# Fitting a nanobody to an NAD(P)-binding domain protein

A lone glutamate sits beside an arginine at the edge of an isoleucine-rich surface on our target, an NAD(P)-binding domain-containing protein from Boletales. Our binder is a 113-residue nanobody. Every structure and binding effect here is computed, and none is measured.

Target: MHVLICGATGFVGKHVLLDALVDNRITKITVVARRPPSLEGSDMTHDKAVIIRKMNIIIRDDLGHWDYENDTEMVEALKDCAACIWSIGGRADDFPDPDTYERVSYTYTISAANFLCKIAQNQSHEGRHGREAQPFRFCYCSGKWADRHGKAGGGWWTWEAKTRNMKGRVEVALLSIASSAPDKFTALIFRPGGIVAGKSVKALSGITSTMAHAGLKMMPAMVIYVERVSRVLVDSSVGIRVEWQREGDGGEKKNTWESEEIMTWAVGLGV

Starting nanobody: QVQLQESGGGLVQPGGSLRLSCAASGTSRIILLMGWYRQAPGKERELVASIFFFDEADYAESVEGRFTISRDNVKNTLYLQMNSLKPEDTAMYYCRDVFNDSWGQGTQVTVSS

The predicted pose of the binder on its target:
Amino acid sequence: MHVLICGATGFVGKHVLLDALVDNRITKITVVARRPPSLEGSDMTHDKAVIIRKMNIIIRDDLGHWDYENDTEMVEALKDCAACIWSIGGRADDFPDPDTYERVSYTYTISAANFLCKIAQNQSHEGRHGREAQPFRFCYCSGKWADRHGKAGGGWWTWEAKTRNMKGRVEVALLSIASSAPDKFTALIFRPGGIVAGKSVKALSGITSTMAHAGLKMMPAMVIYVERVSRVLVDSSVGIRVEWQREGDGGEKKNTWESEEIMTWAVGLGV
Amino acid sequence: QVQLQESGGGLVQPGGSLRLSCAASGTSRIILLMGWYRQAPGKERELVASIFFFDEADYAESVEGRFTISRDNVKNTLYLQMNSLKPEDTAMYYCRDVFNDSWGQGTQVTVSS
Repeated sequence: MHVLICGATGFVGKHVLLDALVDNRITKITVVARRPPSLEGSDMTHDKAVIIRKMNIIIRDDLGHWDYENDTEMVEALKDCAACIWSIGGRADDFPDPDTYERVSYTYTISAANFLCKIAQNQSHEGRHGREAQPFRFCYCSGKWADRHGKAGGGWWTWEAKTRNMKGRVEVALLSIASSAPDKFTALIFRPGGIVAGKSVKALSGITSTMAHAGLKMMPAMVIYVERVSRVLVDSSVGIRVEWQREGDGGEKKNTWESEEIMTWAVGLGV
Repeated sequence: QVQLQESGGGLVQPGGSLRLSCAASGTSRIILLMGWYRQAPGKERELVASIFFFDEADYAESVEGRFTISRDNVKNTLYLQMNSLKPEDTAMYYCRDVFNDSWGQGTQVTVSS
């Protein structure tokens, strides 16, 4: 299976890349980034030369303009791609200004999703992957309390309002694209809580050490290990599960996983 | 489809230095593993040095400490800095895209007094 990874230089994305590299179900990985991803400090147990052979790294200076009509190299590279794992974006406070945050978090994501929807629509006479009718899977790393109505910060509860509203806008836009091509393209939305590295809170030192300790003591389900988020994102990219398409749900397929559901999924994978 | 073109070879005295370059064209994709190989008259082609796209390099024992491999991923260009050259380093030097088994045409390095 061929998977696209965007955000491989970021905290979540680098774990996604390493997990995808060692997953035998994934035979080809395309990375699209502004800079090559780092493999330094990785705990790979296999020969690096063998593992990285499934990688294809494409550099683009601007990820906000995915051009299906004119970027023939990208179209050729992705014509057999079955899924995308998207972890570009993040917290509003991580960006120098609101315009950059909007461009990276919304514009990049939606431009890519529209492009990949066109890729998915042109992949076969039946427009499907493999033997079964499986749509292209856009696996989006969102966040806990993403606000699809844009109302975060409108009351006495203002925590992370810009981030929550942005993640919600992206979720709505992705679901709209999926609705326009329901047999060809689907969005799978994951809402992790505070993401930490392994058995350490070192990854949260950039937020605040005090907030991380309070979250772990008061609401343990408010944080999740990056290793768990990564494994679930990779596993979700491999294929649509029967339980996501359960009959009797009013015709609505499950497309959104909350942090607790991500944790349960990861534990079931032995993570 | 990837085309590799070596340059920078020449005639140099023992103890001298040369810098080889290899330009990759025909793609905007990063070449994952690139290498320099050499072939002396009457000998088999041998690995001199190789480098991954994340700058992890490996060297033949005969050149370690004297040669330095490097690359520019943006330009898709491979380099070999050759110092303290010896007559034994005289060979045709080839650039290779290792995983795709693509070779350049070579550049001659001659070390003689």

Numbering runs sequentially along each chain, without an antibody scheme. Each round mutates the nanobody and is compared with the reference, the best design so far.

## Round 1: serine 28 to tyrosine, leucine 32 to aspartate

Problem: In CDR1, Ser28 hydrogen-bonds to target Arg60 and Glu73, while Leu32 rests on target Ile52, Met55 and Ile57. With these mutations, does the binder hold on any differently?

Solution: Yes, it is predicted to lose much of its hold, and no reliable pose emerges. Tyrosine may crowd the polar site, and aspartate puts charge against hydrophobic residues.

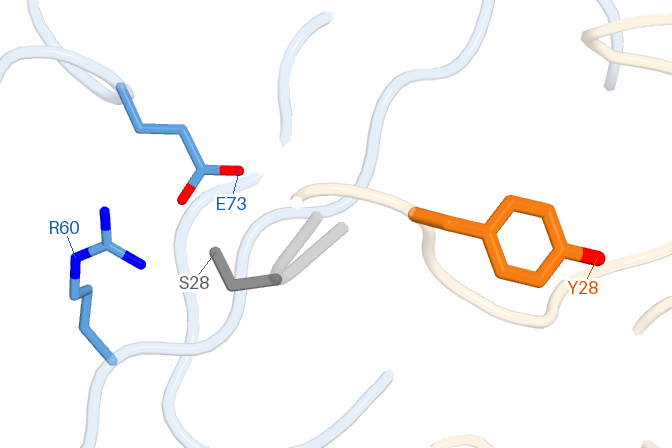
Serine 28 to tyrosine, overlaid on the reference pose near target Arg60 and Glu73, with the old side chain gray, the new orange and the target blue. Here and below, any dashes link polar atoms that lie close in one sampled model; the discussion ignores those that don't recur across predictions.

## Round 2: serine 28 to glutamate, leucine 32 to tyrosine

Problem: Again we replace the serine bonded to target Arg60 and Glu73 and the leucine on the hydrophobic patch. Good or bad for binding?

Solution: Very bad, by prediction, with no dependable pose. Target Glu73 may repel the glutamate, or tyrosine may be too bulky.

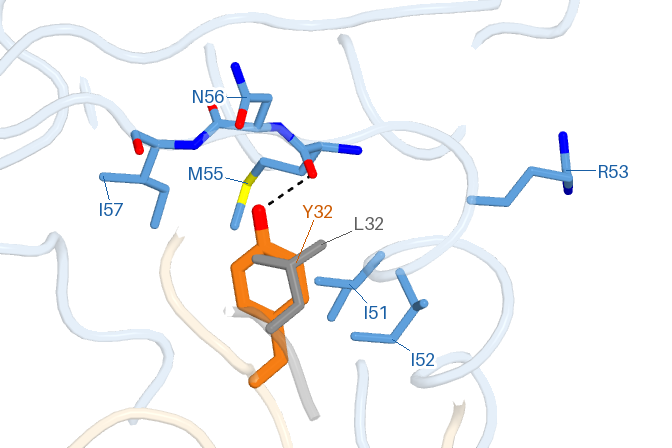
Leucine 32 to tyrosine, near target Ile52, Met55 and Ile57.

## Round 3: threonine 27 to isoleucine, phenylalanine 52 to leucine

Problem: Thr27 hydrogen-bonds to target Glu73, and CDR2's Phe52 lies against helical target residues Ala49 and Ile52. Is this pair beneficial, detrimental or neutral?

Solution: Strongly detrimental in the model, leaving the pose uncertain. Losing either the hydroxyl or the broad ring could explain it.

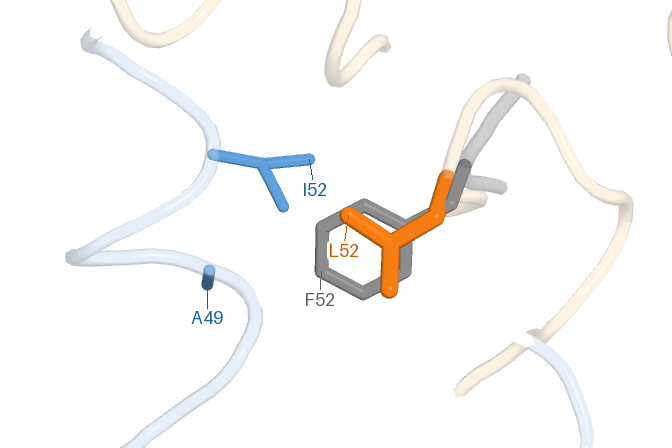
Phenylalanine 52 to leucine, beside target Ala49 and Ile52.

## Round 4: serine 28 to glutamate, isoleucine 30 to leucine, phenylalanine 54 to serine

Problem: Ser28 bonds to target Arg60 and Glu73. Ile30 touches target Pro36, Ile57 and Ile59, and Phe54 touches target Leu39 and Lys48. Does binding weaken or strengthen?

Solution: Predicted binding weakens sharply, without a credible pose. Glutamate 28 is again suspect, though serine also removes hydrophobic surface.

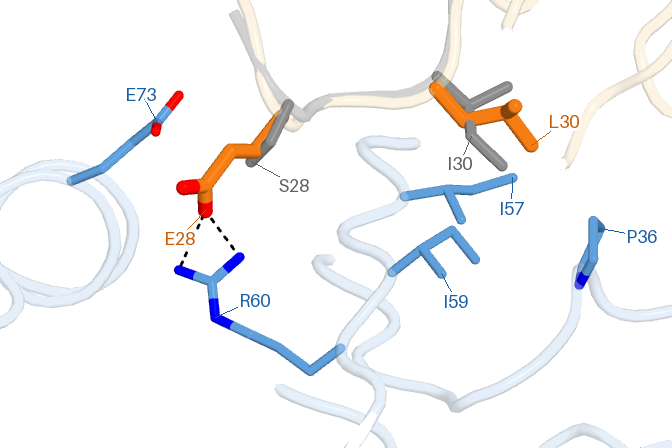
Serine 28 to glutamate and isoleucine 30 to leucine, near target Ile57, Ile59, Arg60 and Glu73.

## Round 5: isoleucine 30 to valine, phenylalanine 54 to leucine, aspartate 55 to glycine

Problem: Ile30 pairs backbones with target Ile57 and touches Pro36 and Ile59. Phe54 meets target Leu39 and Lys48, while Asp55 has no lasting contact. Which way does binding move?

Solution: Upward in the prediction, giving a new reference. Val30 keeps the backbone bond and both isoleucines, and Leu54 keeps target Leu39. Phe52 and Phe53 gain target Ile51, though Leu32 loses some packing. Smaller side chains may let the loops resettle, but no mutation earns individual credit.

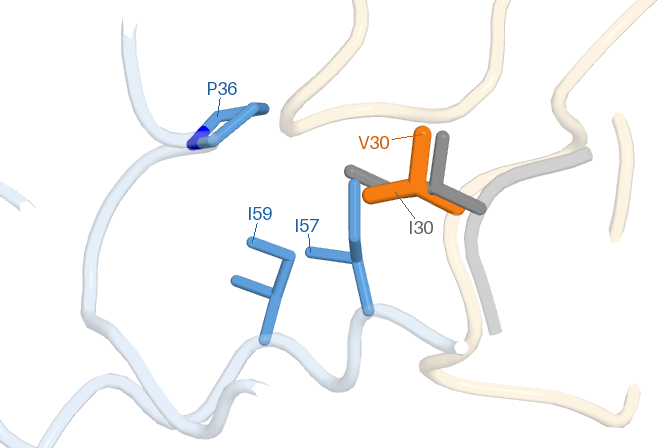
Isoleucine 30 to valine, with target Pro36, Ile57 and Ile59.

## Round 6: phenylalanine 52 to leucine, phenylalanine 53 to valine

Problem: Phe52 now covers target Lys48, Ile51 and Ile52, and Phe53 covers target Ile51, Met55 and Ile57. Does the binder's hold change?

Solution: Yes, the modelled hold falls steeply, and no pose is trustworthy. Smaller aliphatic side chains probably cannot fill the space of two rings.

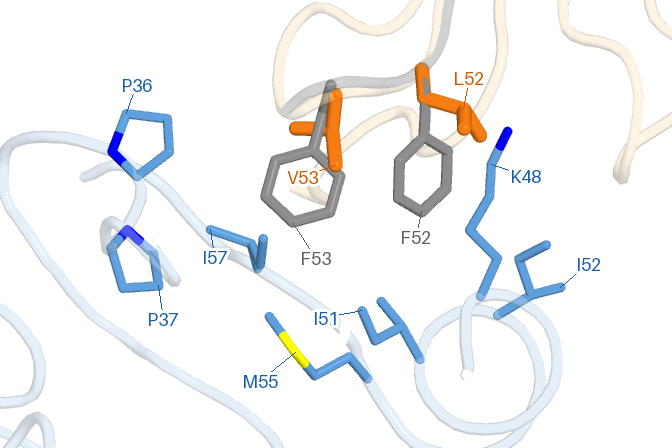
Phenylalanine 52 to leucine and phenylalanine 53 to valine, overlaid on the reference pose near target Ile51, Ile52 and Met55.

## Round 7: threonine 27 to isoleucine, phenylalanine 53 to leucine

Problem: Thr27 bonds to target Glu73, and Phe53 sits on target Ile51, Met55 and Ile57. Good or bad for binding?

Solution: Very bad, the prediction says, with the pose unresolved. As in round 3, a hydroxyl and a ring disappear together, so either may matter.

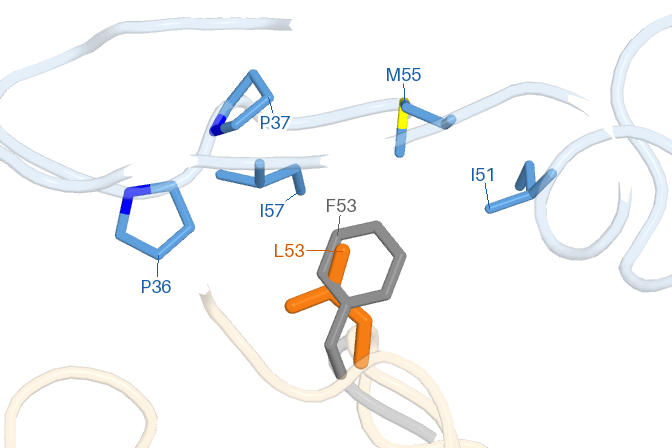
Phenylalanine 53 to leucine, near target Ile51, Met55 and Ile57.

## Round 8: serine 28 to threonine, valine 98 to glutamate

Problem: Ser28 bonds to target Arg60, Glu73 and the Ile59 backbone. CDR3's Val98 makes no steady contact. Beneficial, detrimental or neutral?

Solution: Beneficial by prediction, and both mutations join the reference. Thr28 keeps every hydrogen bond and adds packing against target Arg60, plausibly through its methyl group. Glu98 has no steady contact either, but could contribute indirectly.

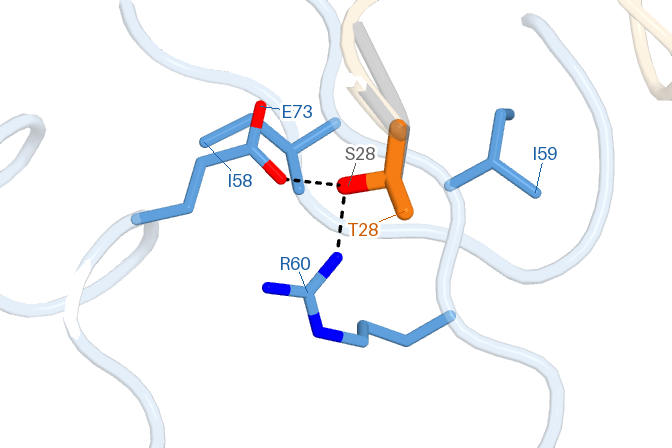
Serine 28 to threonine, among target Ile59, Arg60 and Glu73.

## Round 9: alanine 57 to isoleucine, phenylalanine 99 to glutamate

Problem: CDR2's Ala57 has no regular target contact, and CDR3's Phe99 leans on target Ile52. Does this pair weaken or strengthen binding?

Solution: It strengthens predicted binding and becomes the reference. The binder's Ile57 stays off the interface, and Glu99 only grazes target Ile52 and Met55, which explains little. The gain may come from Phe52 and Leu54 reaching target Met44, and Leu32 reaching target Ile51.

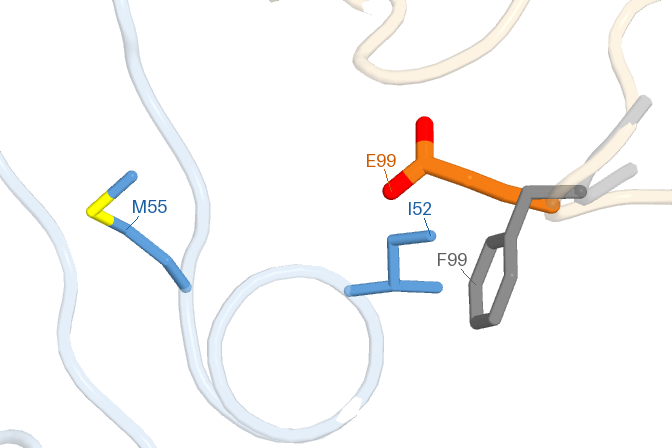
Phenylalanine 99 to glutamate, near target Ile52 and Met55.

## Round 10: valine 30 to lysine, leucine 33 to phenylalanine, glutamate 56 to glutamine

Problem: Val30 lies on target Ile57 and Ile59, and Leu33 on target Lys48 and Ile52. Glu56 forms a salt bridge with that lysine. Which direction does binding take?

Solution: Far downward in the model, with no convincing pose. Charge among isoleucines, added bulk and the lost salt bridge are all possible causes.

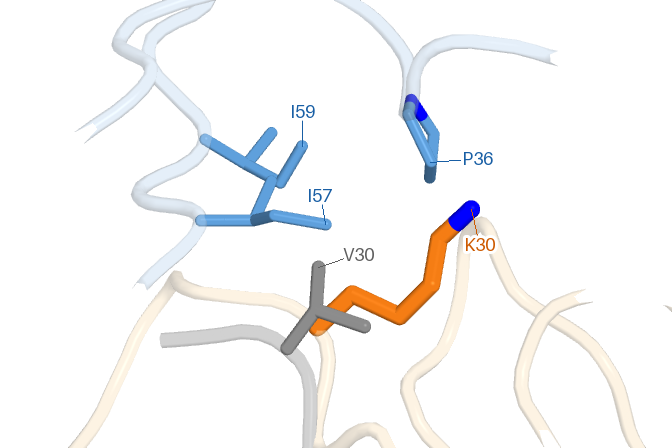
Valine 30 to lysine, overlaid on the reference pose near target Pro36, Ile57 and Ile59.

## Round 11: leucine 54 to phenylalanine, glutamate 56 to arginine

Problem: Leu54 touches target Leu39 and Met44, and Glu56 pairs with target Lys48. Does the variant hold on differently?

Solution: Yes, its predicted hold is much poorer. Phe54 trades target Met44 for Ile51, and Arg56 brings positive charge beside target Lys48. Repulsion is the likelier cause, even though the binder's Asp58 picks up a salt bridge to that lysine.

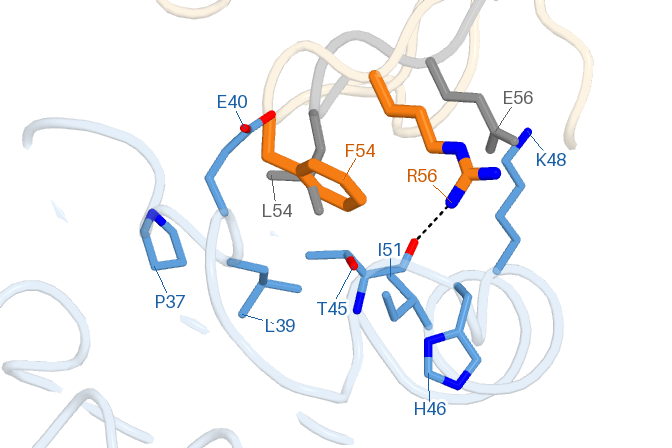
Leucine 54 to phenylalanine and glutamate 56 to arginine, near target Leu39, Lys48 and Ile51.

## Round 12: threonine 27 to glycine, threonine 28 to valine

Problem: Both threonines bond to target Glu73, and Thr28 also bonds to target Arg60 and Ile59. Good or bad for binding?

Solution: Very bad, as computed. Gly27 loses contact, and Val28 merely rests against target Glu73. Valine has threonine's shape without its hydroxyl, which suggests that this site needs hydrogen bonds as well as fit.

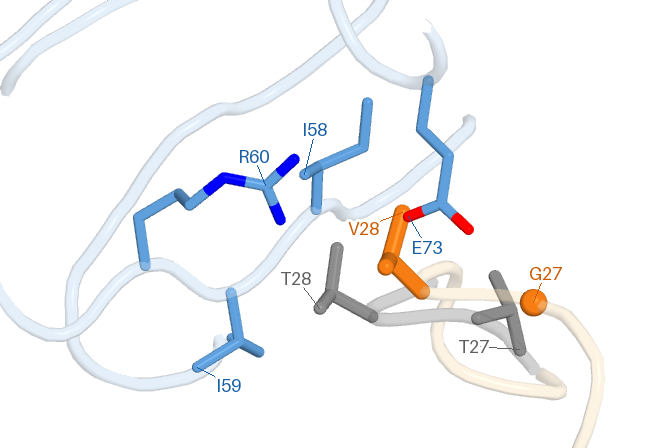
Threonine 27 to glycine and threonine 28 to valine, near target Ile59, Arg60 and Glu73.

## Round 13: phenylalanine 53 to leucine, glutamate 99 to lysine

Problem: Phe53 contacts target Pro36, Ile51, Met55 and Ile57, while Glu99 brushes target Ile52 and Met55. Beneficial, detrimental or neutral?

Solution: Strongly detrimental in the prediction. Lys99 gains hydrogen bonds to target Asn56 and the Ile52 backbone, but Leu53 only skims the hydrophobic patch. The lost ring packing probably outweighs the new bonds.

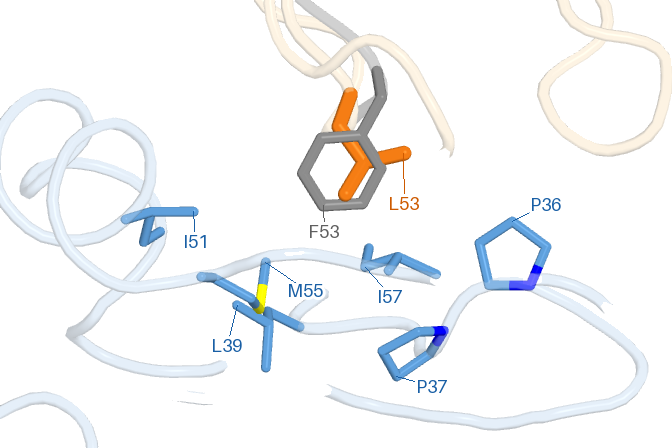
Phenylalanine 53 to leucine, with target Pro36, Ile51, Met55 and Ile57.

## Round 14: threonine 28 to isoleucine, leucine 32 to aspartate

Problem: Thr28 bonds to target Ile59, Arg60 and Glu73, and Leu32 sits on target Ile51 and Ile57. Does binding weaken or strengthen?

Solution: Modelled binding weakens greatly, and no firm pose appears. Both mutations seem mismatched, placing a hydrocarbon at a polar site and a charge at a hydrophobic one.

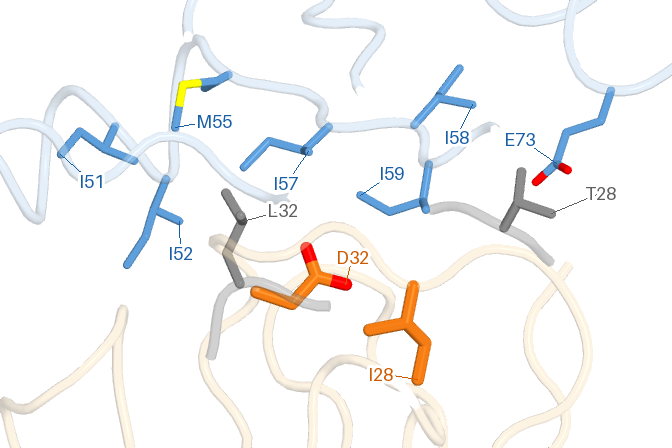
Threonine 28 to isoleucine and leucine 32 to aspartate, overlaid on the reference pose near target Ile51, Ile57 and Glu73.

## Round 15: leucine 32 to glycine, phenylalanine 52 to leucine

Problem: Leu32 touches target Ile51 and Ile57, and Phe52 spans target Met44, Lys48, Ile51 and Ile52. Which way does binding go?

Solution: Steeply downward by prediction, without a reliable pose. Shrinking both side chains probably leaves the target's helical surface poorly covered.

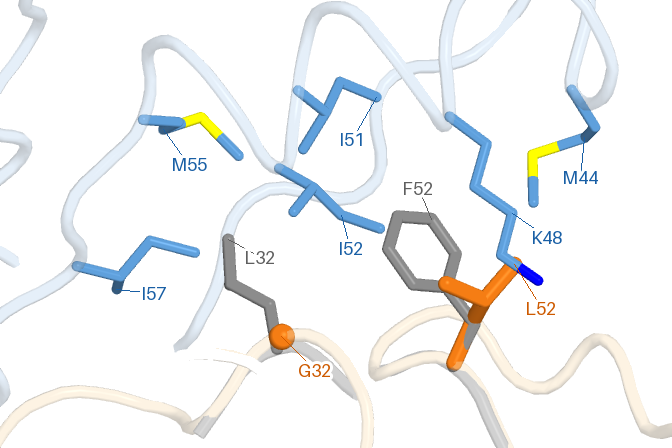
Leucine 32 to glycine and phenylalanine 52 to leucine, overlaid on the reference pose near target Met44, Ile51 and Ile52.

## Round 16: phenylalanine 53 to tyrosine, glutamate 56 to aspartate

Problem: Phe53 lies on target Pro36, Ile51, Met55 and Ile57, and Glu56 pairs with target Lys48. Does the hold change?

Solution: Not really; predicted binding is about the same, and the reference stays. Asp56 keeps the salt bridge, and Tyr53 adds a hydrogen bond to the target's Pro37 backbone. Losing Tyr53's contact with target Ile51, and its neighbours' with Met44, may offset that gain.

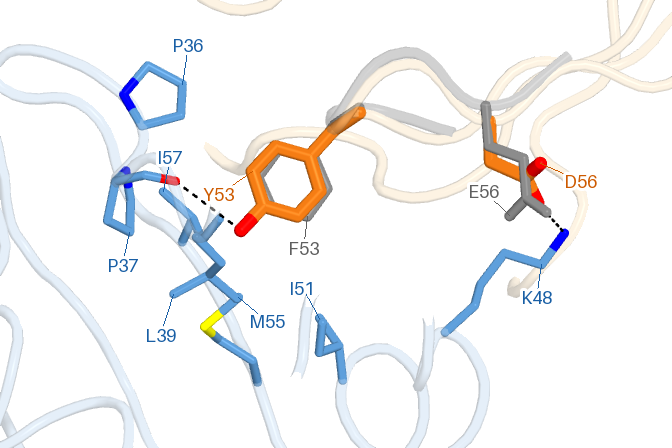
Phenylalanine 53 to tyrosine and glutamate 56 to aspartate, near target Pro37, Lys48 and Met55.

## What this target wants

The best design comes from round 9 and also carries the mutations of rounds 5 and 8. It is predicted to bind far better than the start, with moderate confidence in the interface.

Final nanobody: QVQLQESGGGLVQPGGSLRLSCAASGTTRVILLMGWYRQAPGKERELVASIFFLGEIDYAESVEGRFTISRDNVKNTLYLQMNSLKPEDTAMYYCRDEENDSWGQGTQVTVSS

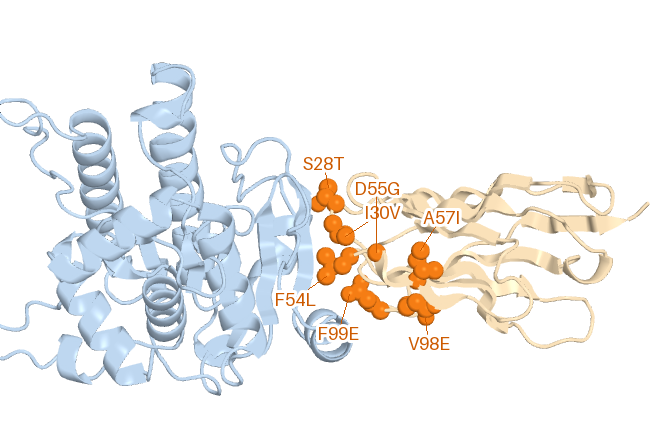
The final complex, with the target pale blue, the binder pale orange and side chains that differ from the start as orange spheres.

Mutations always came in groups, so single-position lessons are inferences. The predictions favor small hydroxyl side chains at binder positions 27 and 28, facing target Glu73 and Arg60. They favor a compact hydrophobic residue at 30, where the backbone pairs with the target's strand.

Over the target's hydrophobic patch, they favor leucines at 32, 33 and 54 and aromatic rings at 52 and 53. Position 56 suits an acid that can pair with target Lys48.

The predictions argue against removing those hydroxyls, shrinking those rings, putting charge at 30 or 32, and facing target Lys48 with another positive charge.